The target is an ATP-binding cassette domain-containing protein from Coriobacteriia, possibly just one domain of it.

Target sequence: MENPAFLPSRSGKENLELLASINNRIGSEQIEQVIAMVGLDPHDRRPFKKYSLGMKQRLGIAAAIMESPDIVLLDEPTNALDSSGVTMVKRVVAAQRARGATVVLTCHDREILYELADEVYAMAEGRIQSHMILKGAIKDANHA

Starting antibody Fv, with each chain numbered sequentially and its residues marked H: (heavy) or L: (light): VH: QVQLVESGPGRVKPSQTLSLTCTVSGDSVISRNYLWNWIRQPAGKELEWIGRINYRGSTDYNPSLKSRVTISVDRSKNEFSLTLNSVTAADTAVYFCGRFWLISGNYYWGQGTLVTVSS VL: AIQMTQSPSTLSASVGDRVTITCRASQDIGGFLAWYQQKPGKAPKLLIYDAYRLKSGVPTRFSGSGSGTEFTLTISSLQPDDFASYYCQQLLEGGTFGRGTKVEIK

Predicted starting complex, target first:
């Protein structure tokens, strides 16, 4: 899923409310709870342009999960995050799997990847180079 | 307003199967957000999580009970159910159903129903 | 399975006292912890989620802290309505509860 462009002059909550208005499936309370879940203050009025890189990443994760999609796409979700942010990503992934969503993510940190994933695909030149199931079988991954 | 009501027999004989139903109103049992839980509490003892089921019917059970437990959903009645096989007196407890939204940690609990396992 | 060790099991206190209850997880659970209040014959009532977030409508004298493996629930000034049992629950894998703390009048 492509991460939507956030409006630099709007707060995190205002940005998510604008995105949610497209489908009109969720309200302000659910948006606040998702913002809090990713470790942001749902009442923070600062504009997005003043967010740190880590805060921008957290808001992107909130946007990806707030409408409970069947498929959740996370592009390097641990980038720009400290250890508490990595723990939050693990919690987000666990919550999405528990409700029955499929989570597809990229992660260049091998330890984190193996902790999060049930299956790992190594890709090079637009092709699958190897496929590893983390239960019962381990295959060599090709590095590009 | 969401409302959860547990129903089933108040007494079950040892070695038989305990069956409980949670009737959900004010919300859909197939909502994508929620996990539908069963929890129990013997008199004077701690809360014990039994298991949960998601909107796709996938279940997650307490390992100590997993061999005896089944949780299922009835979409047409907007209910979810607990089946516990081969009960003993140790299974005597108040049984609660619950709606859990994992990302917020919120539980909404039913009132509970007492199940006594006795001859 | 993740075990939750809750202490003390019973606590005697007077109105106005500061009360602290602790839970320790057998492994790092991050902030995946909830605190409940339970009165006899009633379902548990959520007080704190995500280790420190106060549920709407819960008095501000309740607070939670901690991460990783050690967590505390604090009641800053005990009120008559606070005599009850308190439970922690980890939410990382399944939903294991602590054994509870009964807060009794001294």

Every structure and outcome here is a computer model's prediction, not a lab result.

## H:Arg32Tyr

Does H:Arg32Tyr bind more tightly or more loosely than the starting design? Far more loosely, the model predicts.

In CDR-H1, H:Arg32 rests against the target's Ser68 and forms a salt bridge with Asp70, though it also sits near the like-charged Arg25. Tyrosine yields no reliable pose, suggesting that the salt bridge is worth more than the repulsion costs.

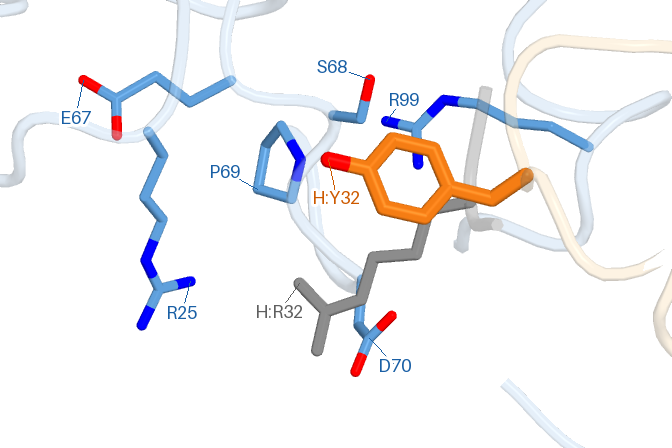
H:Arg32Tyr near Arg25, Ser68 and Asp70, with the old side chain gray, the new one orange and target residues blue. In every panel, a dashed line is a polar contact in that particular model; only those that persist from model to model count as bonds in the text.

## H:Ile103Leu

Does H:Ile103Leu hold the target more firmly? Yes, much more firmly in the prediction.

At this CDR-H3 position, isoleucine touches Val34 and Met37. Leucine keeps Met37 and trades Val34 for Arg91, Val92 and Ala95. Branching farther from the backbone probably helps it fit this largely greasy patch between helices. This design becomes the parent, the best so far and the base for further mutations.

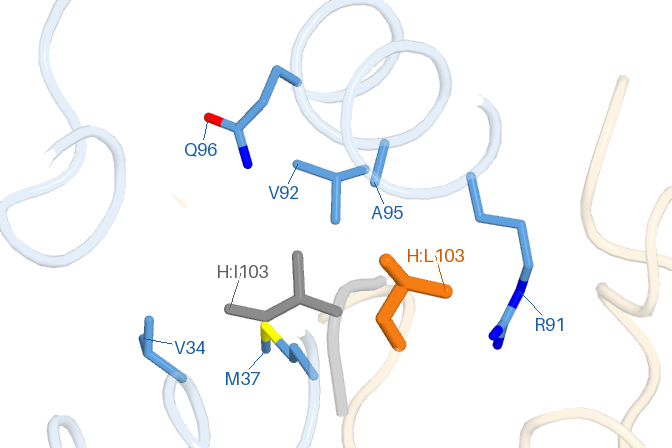
H:Ile103Leu among Val34, Met37, Arg91, Val92 and Ala95.

## L:Gly31Thr

Would I regret ordering L:Gly31Thr? Probably, as predicted binding gets much worse.

The CDR-L1 glycine has no stable target contact, and threonine only grazes Arg91. Meanwhile, H:Leu103 loses Val92, and the backbone hydrogen bonds linking H:Arg32 to Arg99 and L:Arg53 to Ala36 disappear. A side chain here may disturb how the antibody sits.

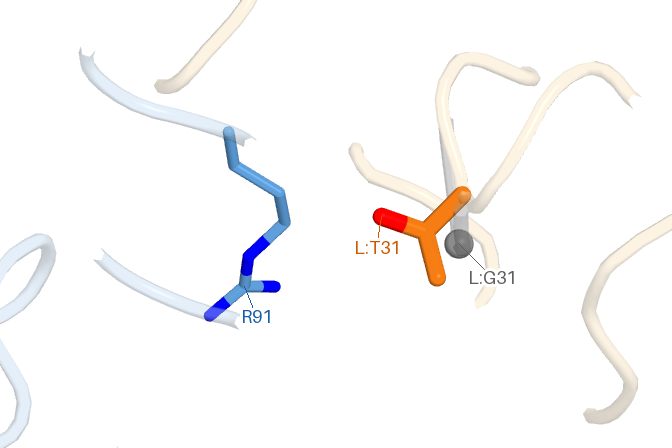
L:Gly31Thr beside Arg91.

## H:Asn54Tyr

Does H:Asn54Tyr tighten or loosen binding? It is expected to loosen it greatly.

H:Asn54, in CDR-H2, hydrogen-bonds to the backbone of Ala98 and lies against Arg99. With tyrosine, the model cannot settle on a pose. A small amide suits such close approach to a backbone, where a ring is probably too bulky.

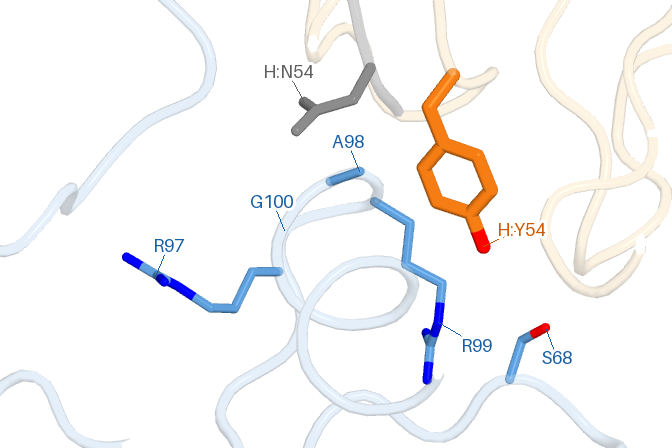
H:Asn54Tyr near Ala98, Arg99 and Gly100.

## H:Ser104His

Is the target held more firmly with H:Ser104His? No, the predicted grip is far weaker.

The CDR-H3 serine just brushes Met37, and the histidine design has no dependable pose. There may be too little room for a ring beside the target's helix.

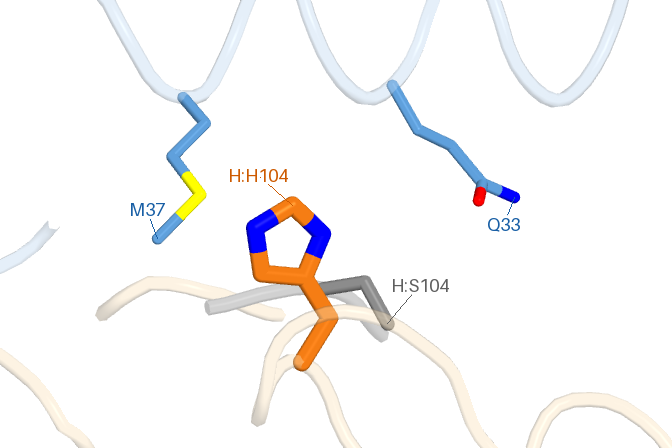
H:Ser104His beside Gln33 and Met37.

## H:Leu35Gln, L:Phe32Trp and L:Asp50Glu

Would I regret combining H:Leu35Gln, L:Phe32Trp and L:Asp50Glu? Probably, since computed binding falls sharply.

In the parent, H:Leu35 covers Ala98, L:Phe32 lies against Arg91 and Ala94, and L:Asp50 forms a salt bridge with Arg91. The mutations make the first polar and enlarge the other two, and no convincing pose emerges. Any of them could be responsible.

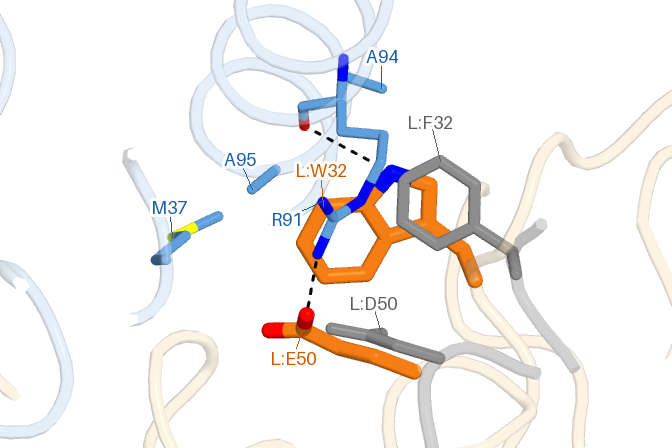
L:Phe32Trp and L:Asp50Glu near Arg91 and Ala94.

## H:Gly57Leu

Does H:Gly57Leu bind more tightly or more loosely than the parent? More tightly, according to the model.

Neither residue at this CDR-H2 position touches the target consistently, so the contacts don't explain the gain. Leucine might restrain the loop, but that is a guess. This design is the new parent.

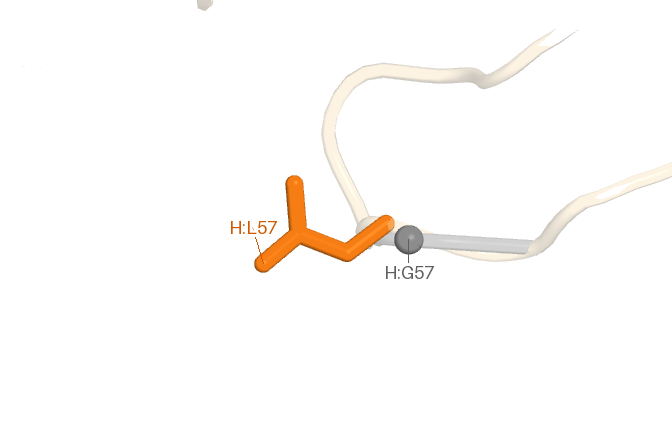
H:Gly57Leu, with no target residue close enough to draw.

## H:Arg56Lys

Does H:Arg56Lys give a firmer hold? No, the modelled hold is much weaker.

Lysine keeps this CDR-H2 arginine's charge, its packing against Gly100 and its hydrogen bond to that residue's backbone. Yet the pose moves, and H:Leu103 loses Arg91 and Val92. The cost seems to come from that shift, which the local contacts don't explain.

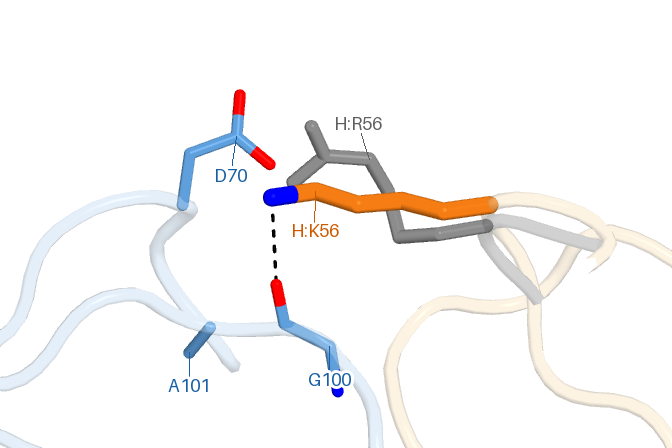
H:Arg56Lys near Asp70, Gly100 and Ala101.

## L:Gly31Thr with H:Leu57 in place

Would I regret ordering L:Gly31Thr on this parent? Probably, for predicted binding is much worse here too.

Both glycine and threonine skim Arg91. Once more, H:Leu103 loses Val92 and L:Arg53 loses its hydrogen bond to Ala36. The repeat suggests that this loop sits better with glycine's small size or flexibility.

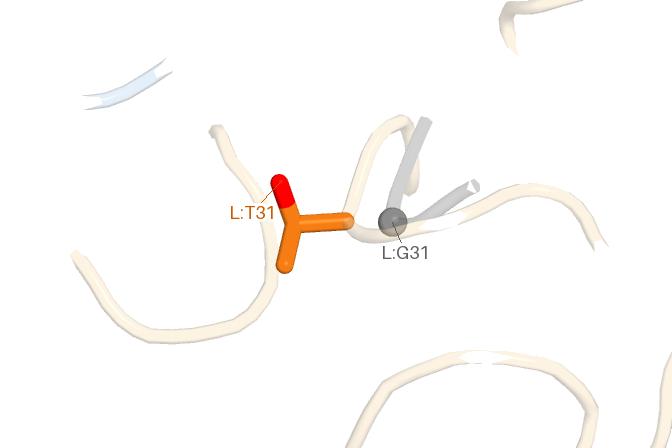
L:Gly31Thr with the old binder laid onto the new pose, and no target residue close enough to draw.

## H:Leu35Phe

Is binding tighter or looser with H:Leu35Phe? Far looser, in the model's view.

The CDR-H1 leucine rests on Ala98, while phenylalanine leaves the pose uncertain. Both are hydrophobic, so leucine's size and shape probably matter as well.

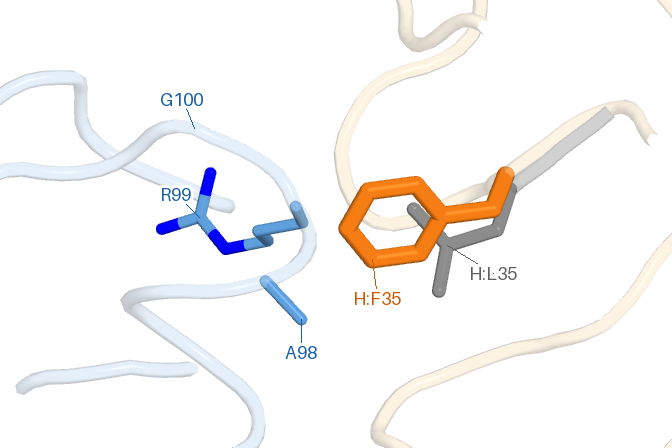
H:Leu35Phe laid onto the parent's pose, near Ala98, Arg99 and Gly100.

## H:Arg56Gln, H:Leu102Tyr and H:Leu103Val

Do H:Arg56Gln, H:Leu102Tyr and H:Leu103Val together bind more firmly? No, less firmly by prediction.

H:Leu102 touches only Ala95, whereas tyrosine adds Met37, Gln96, Arg99 and a hydrogen bond to the backbone of Ile65. However, H:Gln56 rests on Gly100 without arginine's hydrogen bond, and H:Val103 exchanges Arg91, Val92 and Ala95 for Gln33 and Val34. The pose shifts, and H:Trp101 loses Met37. The losses seem to outweigh the gains, though no single mutation can be blamed.

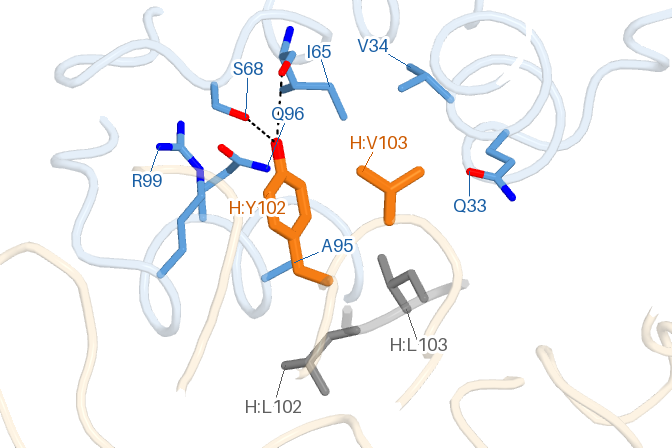
H:Leu102Tyr and H:Leu103Val among Gln33, Val34, Ile65, Ala95, Gln96 and Arg99.

## H:Ser104Thr

Is H:Ser104Thr an order I'd regret? Probably, as computed binding gets worse.

Where serine brushes Met37, threonine presses against Gln33. The antibody shifts, giving H:Arg56 a salt bridge with Asp70 but taking H:Trp101 off Met37. In this parent, that hydrophobic contact may be worth more than the new ones.

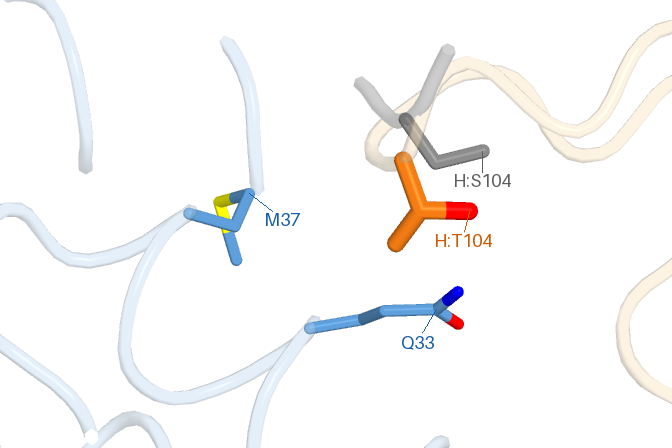
H:Ser104Thr beside Gln33 and Met37.

## H:Asn33Thr, H:Leu35Ala and H:Tyr55Val

Do H:Asn33Thr, H:Leu35Ala and H:Tyr55Val tighten or loosen binding? The forecast is far looser binding.

In the parent, H:Asn33 hydrogen-bonds to Ser68, H:Leu35 covers Ala98, and H:Tyr55 hydrogen-bonds to Asp70 while lying across Arg99 and Gly100. The replacements have less reach, and valine cannot supply tyrosine's hydroxyl. No trustworthy pose results, and their individual effects are unknown.

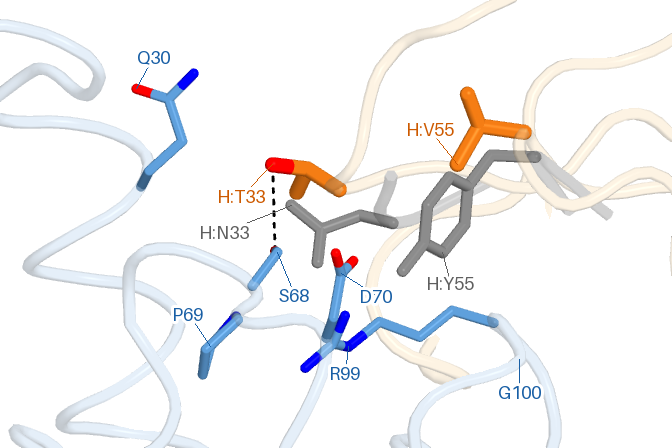
H:Tyr55Val and H:Asn33Thr near Ser68, Asp70, Arg99 and Gly100.

## H:Trp101Tyr

Does H:Trp101Tyr leave the target more firmly bound? No, far less firmly in the model.

The CDR-H3 tryptophan spans Gln30, Gln33 and Met37, but tyrosine reaches only Gln30. The pose changes, and H:Leu103 slips from Met37, Arg91 and Val92 toward Val34. New contacts of H:Leu102 with Arg99 and L:Leu92 with Arg91 don't compensate. The broader ring probably helps hold the loop in position.

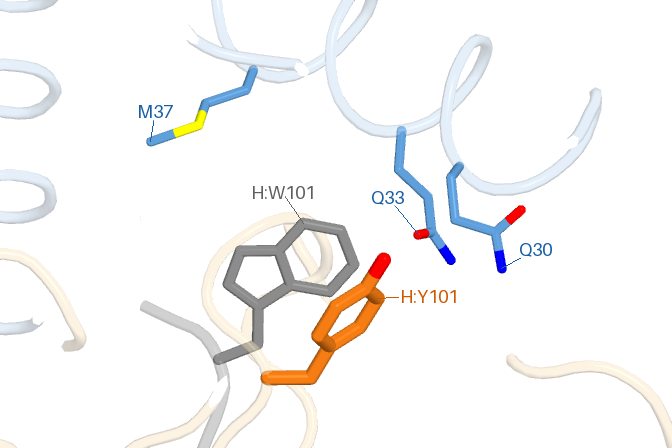
H:Trp101Tyr beside Gln30, Gln33 and Met37.

## H:Ser104Thr, L:Gly30Ile and L:Glu93Lys

Would I regret ordering H:Ser104Thr, L:Gly30Ile and L:Glu93Lys together? No, predicted binding improves.

In CDR-L1, L:Gly30 only grazes Arg91. Isoleucine packs against Lys90 and Arg91, whose long carbon stems suit a hydrophobic neighbor, and the backbones of L:Ile30 and L:Gly31 both gain hydrogen bonds to Arg91. H:Thr104 again meets Gln33, while L:Arg53 loses its bond to Ala36. Position L:93, in CDR-L3, has no lasting contact before or after.

Since H:Ser104Thr alone did worse, the light-chain changes likely drive the gain. The contacts point to L:Ile30, but it is never tested alone. All three mutations pass into the new parent.

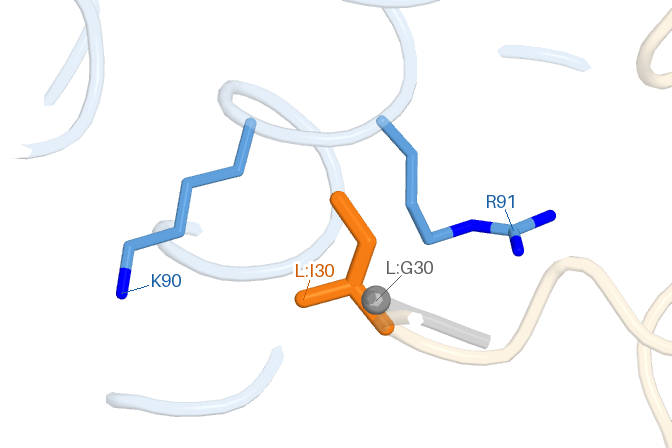
L:Gly30Ile beside Lys90 and Arg91.

## H:Arg56Lys with L:Ile30 in place

Does H:Arg56Lys bind more tightly or more loosely than this parent? Neither, as it is predicted to bind about as well.

Arginine here only packs against Gly100, and lysine does the same. Unlike before, no contacts are lost elsewhere, perhaps because this parent holds its pose better. The arginine stays.

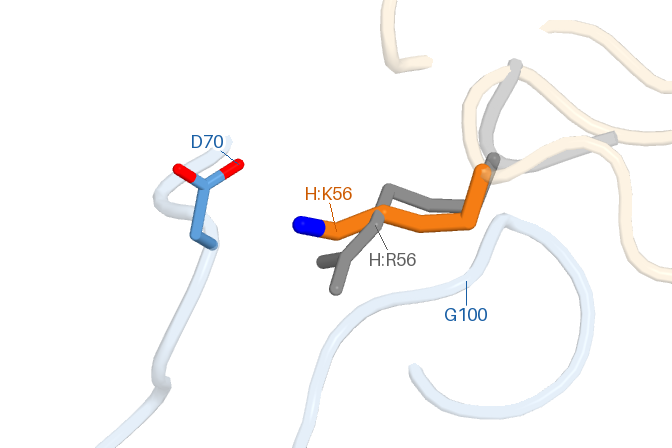
H:Arg56Lys near Asp70 and Gly100.

## What this target wants

The best design carries H:Gly57Leu, H:Ile103Leu, H:Ser104Thr, L:Gly30Ile and L:Glu93Lys. It has a confidently modelled interface and is predicted to bind far better than the start.

Its sequence is: VH: QVQLVESGPGRVKPSQTLSLTCTVSGDSVISRNYLWNWIRQPAGKELEWIGRINYRLSTDYNPSLKSRVTISVDRSKNEFSLTLNSVTAADTAVYFCGRFWLLTGNYYWGQGTLVTVSS VL: AIQMTQSPSTLSASVGDRVTITCRASQDIIGFLAWYQQKPGKAPKLLIYDAYRLKSGVPTRFSGSGSGTEFTLTISSLQPDDFASYYCQQLLKGGTFGRGTKVEIK

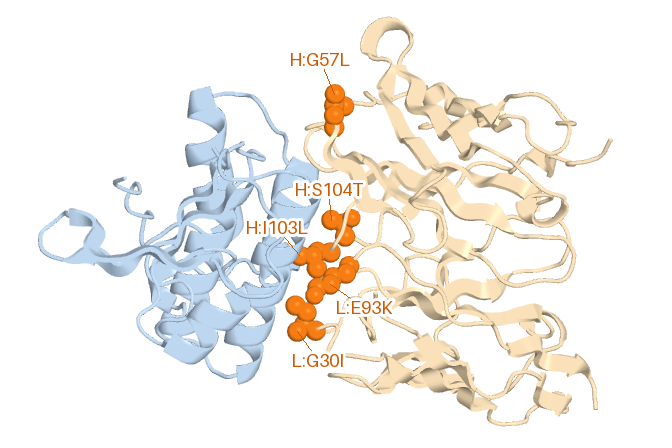
The final complex, with the target pale blue, the binder pale orange and side chains that differ from the start as orange spheres.

The predictions favor a well-fitted hydrophobic center: leucine at H:103 against Met37, Arg91, Val92 and Ala95, a broad tryptophan at H:101 over Gln30, Gln33 and Met37, and leucine at H:35 on Ala98.

Beside it, they favor polar partners for the target's loops and helix end. H:Arg32 supplies a positive charge for Asp70, H:Tyr55 a hydroxyl for the same residue, and the small amides H:Asn33 and H:Asn54 bond to Ser68 and the Ala98 backbone. The best design also surrounds Arg91 with the acidic L:Asp50, the aromatic L:Phe32, the hydrophobic L:Ile30 and backbone hydrogen bonds, though none of these side chains is tested alone. Leucine is favored at H:57 for reasons the contacts don't reveal.

The predictions argue against rings at H:32, H:35, H:54 and H:104, a smaller ring at H:101, and threonine in place of L:Gly31. Lysine at H:56 and threonine at H:104 depend on the surrounding design. Above all, they disfavor changes that pull H:Trp101 or H:Leu103 off their patch, even when new contacts appear elsewhere.